A phenylalanine on an exposed β-strand marks this binding site on ribosomal RNA small subunit methyltransferase I from Bacteroidota. Next to the strand lies a largely hydrophobic surface of loops and helices. The binder was a 70-residue miniprotein with one helix and four strands.

Target sequence, possibly a single domain of the protein: MNFYELNGHTPKENISGYLQALSDENDMGIISEAGCPAVADPGADVVAIAQEKGYKVVPLVGPSSILLSIMGSGFNGQSFAFLGYLPIDAAERLKAIKKMETRIYNEHQTQIFIETPYRNTKLAEELVQNCQASTKLCIAVDITTPTELIQTRTIKAWKSNIPQLDKRPCIFLLYK

Starting binder: RYNFERSDVLELARQAFDFAALIESPEDIEAIFELTKGGDTLRIKFFWKRGKKYLDVYINGRRIRQIILN

In silico complex, binder last:
Amino acid sequence: MNFYELNGHTPKENISGYLQALSDENDMGIISEAGCPAVADPGADVVAIAQEKGYKVVPLVGPSSILLSIMGSGFNGQSFAFLGYLPIDAAERLKAIKKMETRIYNEHQTQIFIETPYRNTKLAEELVQNCQASTKLCIAVDITTPTELIQTRTIKAWKSNIPQLDKRPCIFLLYK
Amino acid sequence: RYNFERSDVLELARQAFDFAALIESPEDIEAIFELTKGGDTLRIKFFWKRGKKYLDVYINGRRIRQIILN
Repeated sequence: MNFYELNGHTPKENISGYLQALSDENDMGIISEAGCPAVADPGADVVAIAQEKGYKVVPLVGPSSILLSIMGSGFNGQSFAFLGYLPIDAAERLKAIKKMETRIYNEHQTQIFIETPYRNTKLAEELVQNCQASTKLCIAVDITTPTELIQTRTIKAWKSNIPQLDKRPCIFLLYK
Repeated sequence: RYNFERSDVLELARQAFDFAALIESPEDIEAIFELTKGGDTLRIKFFWKRGKKYLDVYINGRRIRQIILN
């Protein structure tokens, strides 16, 4: 495994500076934050600062779930992209799927994304229908629970056996 | 002006920062956190290189900022 847990937590001053740089570039209104609360979880620091400023934060997945899914997938863990949710619009979603395959083959970069639990099976079906047969898909289900399952198969192999994934948290990974 | 909402930008930043806080590696690593909305793309590229952590921020393919963590 090429990843290590951070030995110390990122200093709170650096966290505020990072958020300020991002807000300045996007005109978000998050300004320098002196005296950020001391916490062990940097993601919690981001949420705490955003809530103090009145900004909305909607969590997608935890960073350890991304790491665990990559490790279990057997895919390239040295270069990857996490895309969150794919577009809701069907035409835009198809474009995103094709772009992901381009990045897999041209940039050698693992593509990682999620869907709402009630649409996980449908997304798996769309991937099987629209990706090249030799592309590999990993579906990581219920990570960190006793029902955890991480499976990597080619798109061709998934065509004959698309699992029922609805109502279960999933992370999807594509690679060559 | 871009089609991103503030909540989208904050969540992408949270994902990138949370990941950066977890990473120590003897090898170069690149992780991309990306949002596309209304034809606009925000990309935060984390990379670990020679003991330093970097975040490059791109909008529509153009780097607009580089942040050095640590």

In the starting model, the binder's first strand paired with the target's Q78, F80 and F82, the phenylalanine in question. Its helix lay across the neighbouring surface, from the target's Y55 and V57 to P63 and L67. Each variant was built on the best design so far, called the template, and compared with it.

All structures and binding effects here, however plausible, are computed predictions rather than measurements.

## Variant 1: position 64

With I to V at position 64, the binder's predicted association with the target seemed to hold. The isoleucine, on the fourth strand, had rested against the target's E25, and the shorter valine made no steady contact. The pose shifted and binder I59 met target M28, perhaps making up the difference. The starting design remained the template.

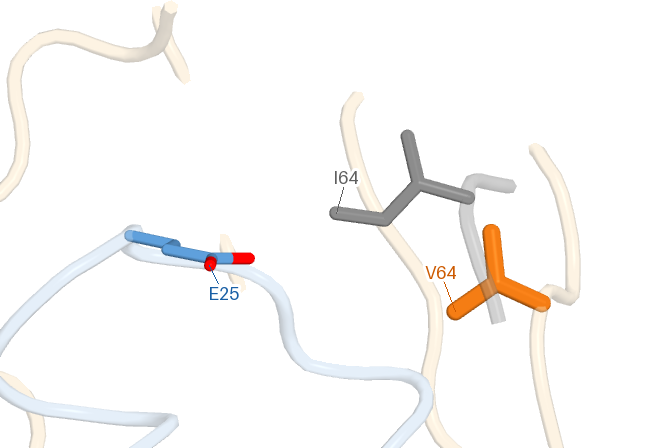
I to V at position 64 near target E25, with the old side chain gray, the new one orange and target residues blue. Only one of the repeated predictions is pictured each time, with dashes for its possible hydrogen bonds; the text goes by what most predictions agree on, which may be fewer bonds.

## Variant 2: position 9

When V to M at position 9 was introduced, the predicted verdict for binding was impairment. This helix valine had only grazed the target's N26, and with methionine the binder had no reliable pose. A longer side chain may have been hard to accommodate, though so faint a contact explains little. The mutation was dropped.

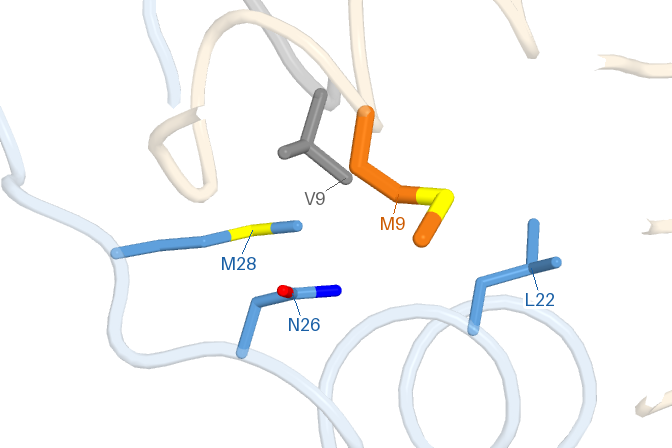
V to M at position 9, with target L22, N26 and M28.

## Variant 3: position 33

In silico, F to L at position 33 lowered affinity for the target. The phenylalanine, on the binder's pairing strand, had packed against target F82, and the leucine variant could not be placed confidently. Leucine is hydrophobic too, so the broad, flat ring was probably what mattered. F33 stayed.

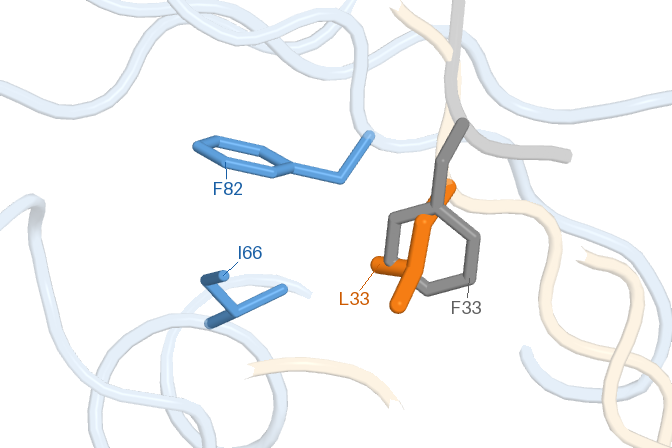
F to L at position 33, with target I66 and F82.

## Variant 4: position 25

Owing to S to Y at position 25, the modelled complex strengthened. The contacts do not explain why. This loop serine had brushed the target's N2 and Y4, whereas tyrosine found no steady partner. The pose shifted, and binder S7, E11 and F17 lost contact with target K56, V58 and I15, respectively. The variant became the template.

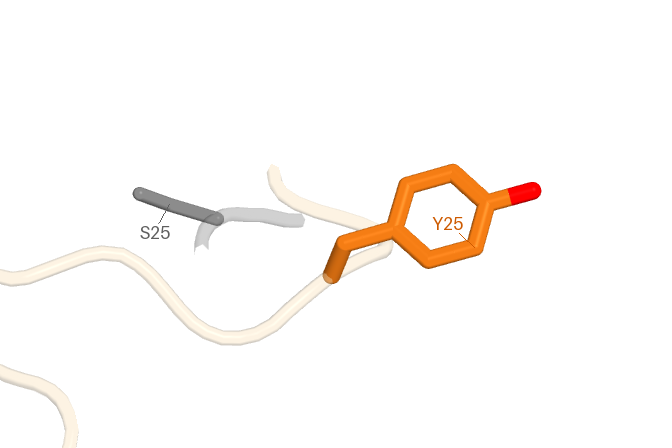
S to Y at position 25, with the old binder laid onto the new pose and no target residue close enough to draw.

## Variant 5: positions 2, 66 and 68

Together, Y to H at position 2, Q to L at position 66 and I to F at position 68 were predicted to leave the binder holding the target much less tightly. Y2, in a loop, had barely reached target E25, and the two fourth-strand residues had no steady target contacts. No credible pose emerged, and the old contacts point to no particular culprit. All three mutations were discarded.

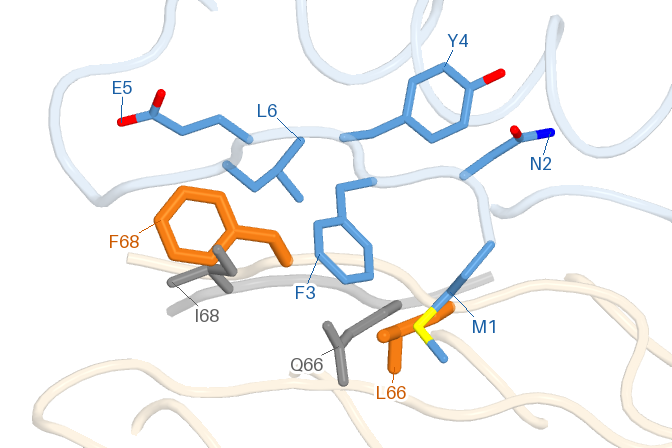
Q to L at position 66 and I to F at position 68, beside target M1 through L6.

## Variant 6: positions 11, 15 and 66

Judged against the template, E to A at position 11, Q to L at position 15 and Q to R at position 66 conferred greatly improved predicted binding. On the helix, alanine gave up the glutamate's contact with target P59 and its hydrogen bond to the L60 backbone, but still packed on L60. Glutamine 15 had touched target F82, while leucine nestled among V61, P63, I66 and F82, a nonpolar patch that should suit it better than an amide.

In the shifted pose, position 66 also joined the interface, with arginine lying against target F3 and forming a backbone hydrogen bond with Y4. No mutation was tested alone, so the credit belongs to the set, which was carried forward.

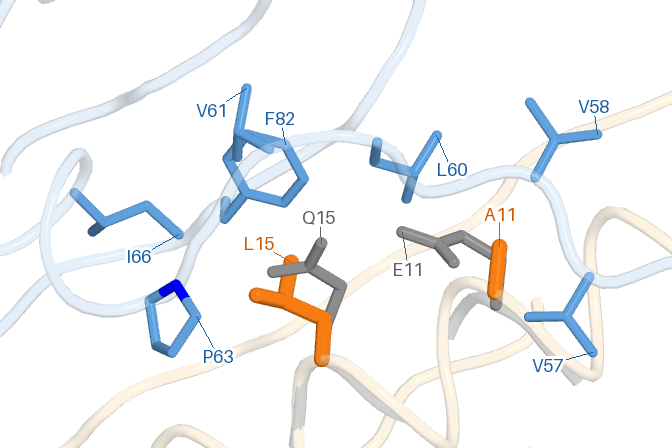
Q to L at position 15 and E to A at position 11, with target L60, V61, P63, I66 and F82.

## Variant 7: position 10

With L to A at position 10, the predicted association seemed to deteriorate. The helix leucine had packed against the target's I30, Y55 and V57, but alanine only skimmed V46, A50 and V57. A methyl group was probably too small to fill this hydrophobic spot, even though binder R14 and F17 picked up contacts nearby. L10 was retained.

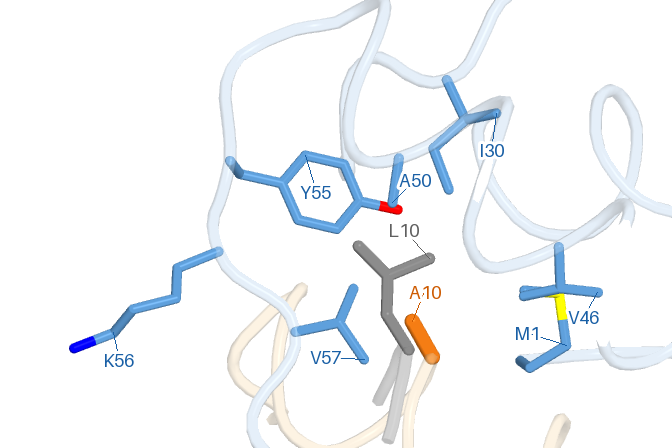
L to A at position 10, with target I30, V46, A50, Y55 and V57.

## Variant 8: position 12

When L to F at position 12 was introduced, the computed verdict for binding was improvement. Leucine had hardly touched the target's L60, while phenylalanine reached from the helix to L60, F82 and L83. The larger ring seems to have covered nonpolar surface that leucine left unused. Binder L22 also gained contact with target S64, although E30 lost a hydrogen bond to target Q109. This became the template.

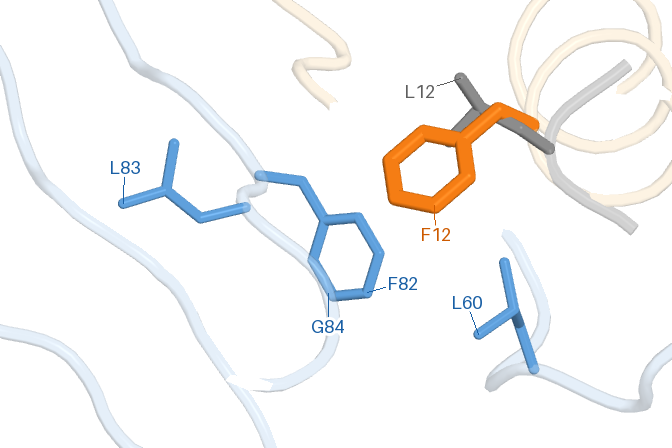
L to F at position 12, with target L60, F82, L83 and G84.

## Variant 9: positions 10, 22 and 33

In silico, L to I at position 10, L to E at position 22 and F to M at position 33 sharply lowered affinity, leaving no dependable pose. Binder L10 had rested on target Y55, L22 on P63, S64 and L67, and F33 on F82. Putting a charge on the largely nonpolar patch under L22 could be costly, as could losing the ring at 33 again, but the effects cannot be separated. The template stood.

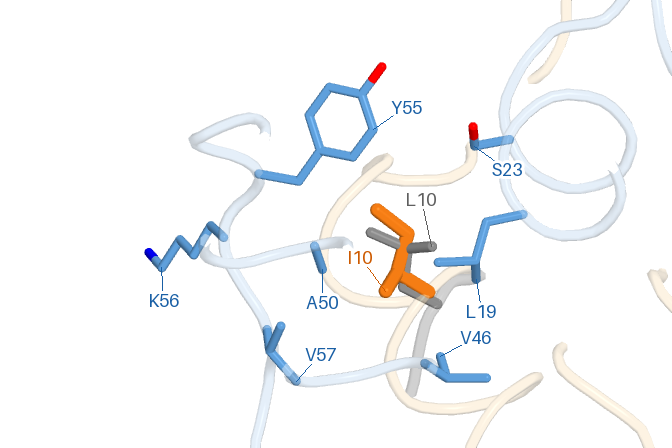
L to I at position 10, with the variant laid onto the earlier pose near target V46, A50, Y55 and V57.

## Variant 10: position 57

Owing to V to Q at position 57, the modelled complex weakened. Neither side chain at this third-strand position made steady target contact. The pose shifted, gaining contacts at both ends of the binder while its F19 came off target L67. Valine favors β-strands, so the effect may have come indirectly through the binder's own fold. The mutation was not kept.

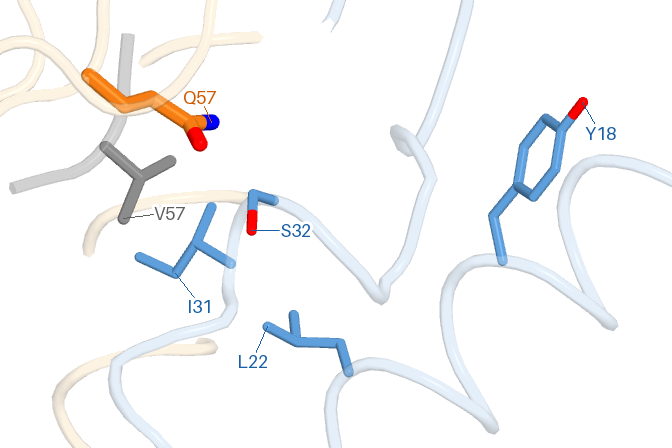
V to Q at position 57, with target Y18, L22, I31 and S32.

## Variant 11: positions 10, 17 and 32

L to T at position 10, F to Q at position 17 and I to Q at position 32 left the binder, by prediction, bound far less tightly. It took a different pose, with T10 on target I49 as well as Y55. Where F17 had covered target P42, glutamine touched A50 and hydrogen-bonded to its backbone. Q32 preserved the strand pairing with target F80 and F82 and the contact with A81. Making the helix face more polar plausibly displaced it, though no mutation was isolated. None was kept.

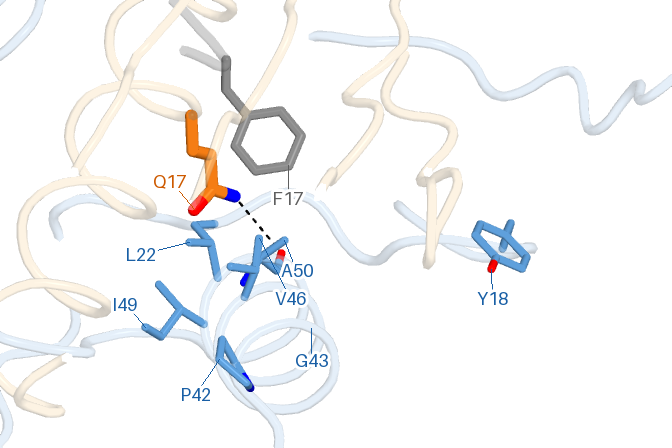
F to Q at position 17, with target P42, V46, I49 and A50.

## Variant 12: positions 10, 34 and 43

Compared with the template, L to M at position 10, E to D at position 34 and R to L at position 43 gave greatly diminished predicted binding. The pose shifted, and position 10 moved from target Y55 to L19. On the pairing strand, the shorter aspartate kept the backbone bond to target F82 and the salt bridge to R103 but lost contact with L83. Leucine at 43, on the second strand, removed a positive charge close to R103. Any relief from that repulsion was apparently outweighed, and the set was dropped.

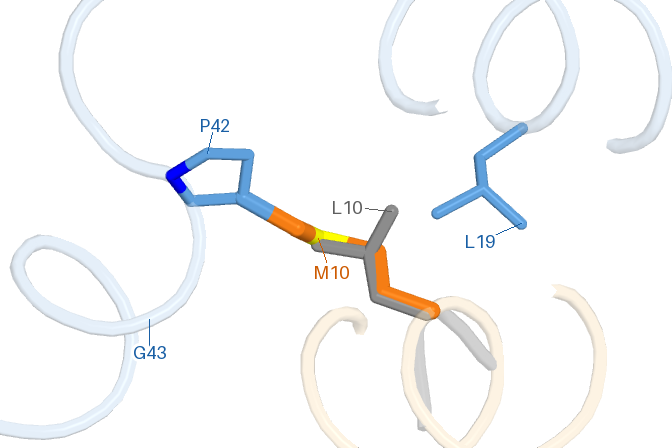
L to M at position 10, with the old binder laid onto the new pose near target L19, P42 and G43.

## Variant 13: positions 18, 34 and 67

With D to T at position 18, E to Y at position 34 and I to W at position 67, the predicted association deteriorated badly, and no trustworthy pose remained. D18, on the helix, had hydrogen-bonded to the target's G43 backbone and touched P63. E34 had formed the salt bridge with target R103, which tyrosine cannot do, while I67 on the fourth strand had no steady contact. Losing either acid, or adding a bulky tryptophan, could have contributed. The template was unchanged.

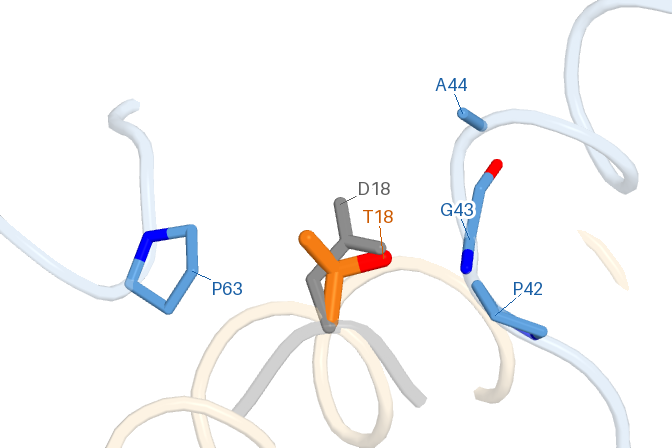
D to T at position 18, with the variant laid onto the earlier pose near target P42, G43, A44 and P63.

## Variant 14: positions 6, 19 and 32

When R to M at position 6, F to V at position 19 and I to V at position 32 were introduced, the predicted verdict for binding was improvement. On the helix, methionine kept arginine's contact with target Y55 and added M28, both good partners for an uncharged, flexible side chain. V19 stayed on target P63 and L67 but no longer reached F80. V32 maintained the strand pairing and the contact with A81, and binder E30 regained its hydrogen bond to target Q109. The gain cannot be assigned to one mutation, and all three entered the template.

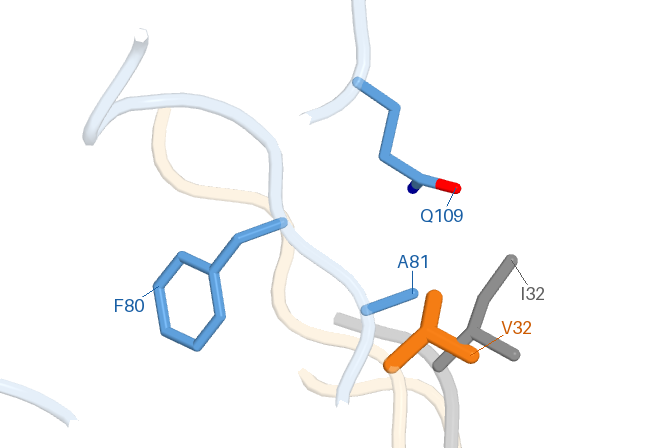
I to V at position 32, with target F80, A81 and Q109.

## Variant 15: positions 10, 28 and 59

In silico, L to I at position 10, D to S at position 28 and I to S at position 59 reduced affinity severely, with no convincing pose. L10 had sat against target A50, Y55 and V57. D28, in a loop, and I59, on the third strand, had only glancing contacts with target Q78 and N26, respectively. Isoleucine branches nearer the backbone and may fit leucine's place poorly, but the serines could equally have unsettled the fold. The variant was set aside.

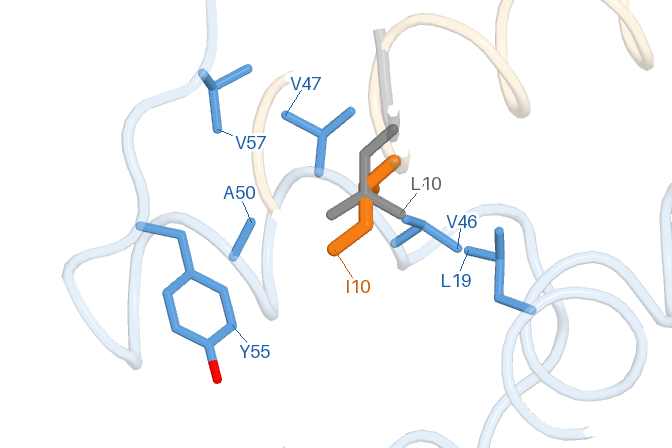
L to I at position 10, with target V46, A50, Y55 and V57.

## Variant 16: position 21

Owing to A to I at position 21, the modelled complex weakened greatly and lost any well-defined pose. This helix alanine had no steady target contact in the template, although it had touched target P42 in the starting design. Isoleucine may have been too bulky here or less suited to the helix, but the contacts do not settle the matter. A21 stayed.

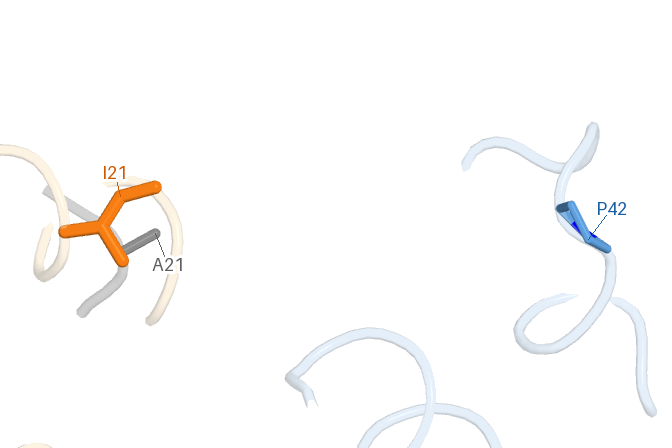
A to I at position 21, with target P42.

## Variant 17: position 65

R to S at position 65 was predicted to leave the binder holding the target about as tightly. The fourth-strand arginine had only brushed target N2 and Y4, and serine made no steady contact, which fits a peripheral position. Binder E30 lost its hydrogen bond to target Q109 with little apparent cost. The template was retained.

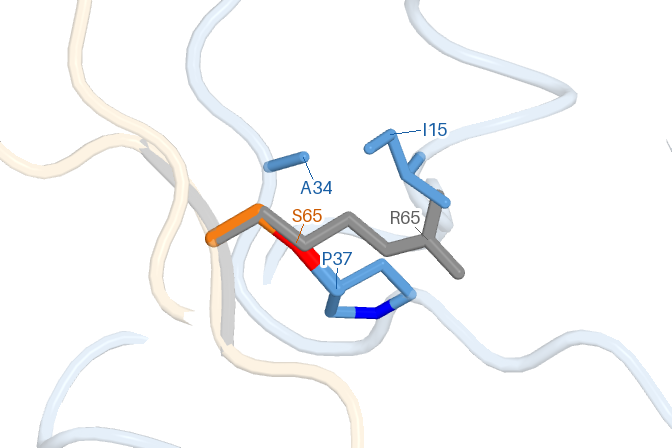
R to S at position 65, with the old binder laid onto the new pose near target I15, A34 and P37.

## What this target wants

The best design was variant 14, which had a confidently modelled interface and far better predicted binding than the start. It carried M6, A11, F12, L15, V19, Y25, V32 and R66.

Its sequence: RYNFEMSDVLAFARLAFDVAALIEYPEDIEAVFELTKGGDTLRIKFFWKRGKKYLDVYINGRRIRRIILN

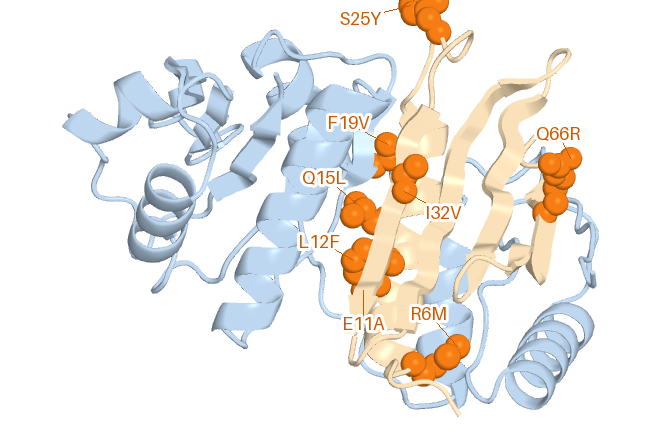
The whole final complex, with the target pale blue, the binder pale orange and side chains that differ from the start as orange spheres.

The predictions favor a binder that pairs a strand with the target and surrounds target F82 with hydrophobic side chains. Binder positions 30, 32 and 34 supplied the backbone hydrogen bonds, with valine sufficient at 32 and glutamate at 34 reaching target R103. Phenylalanine was preferred to leucine at both 12 and 33, each tested alone, and leucine at 15 filled the adjoining patch.

Along the helix, the favored pattern was mostly nonpolar: M6 and L10 against target Y55, A11 on L60, F17 on P42 and V46, and V19 and L22 on P63 and L67. Apart from L10, support for these choices came from combined mutations. Tyrosine at 25 was also favored, for no evident reason.

The predictions argue against replacing L10, although only alanine was tested there alone, and against methionine at 9, isoleucine at 21 and glutamine at 57. More tentatively, they discourage polar residues at 17 and 22 and the loss of the acids at 18 and 34. Trimming the side chain at 64 or 65 made little difference to predicted binding.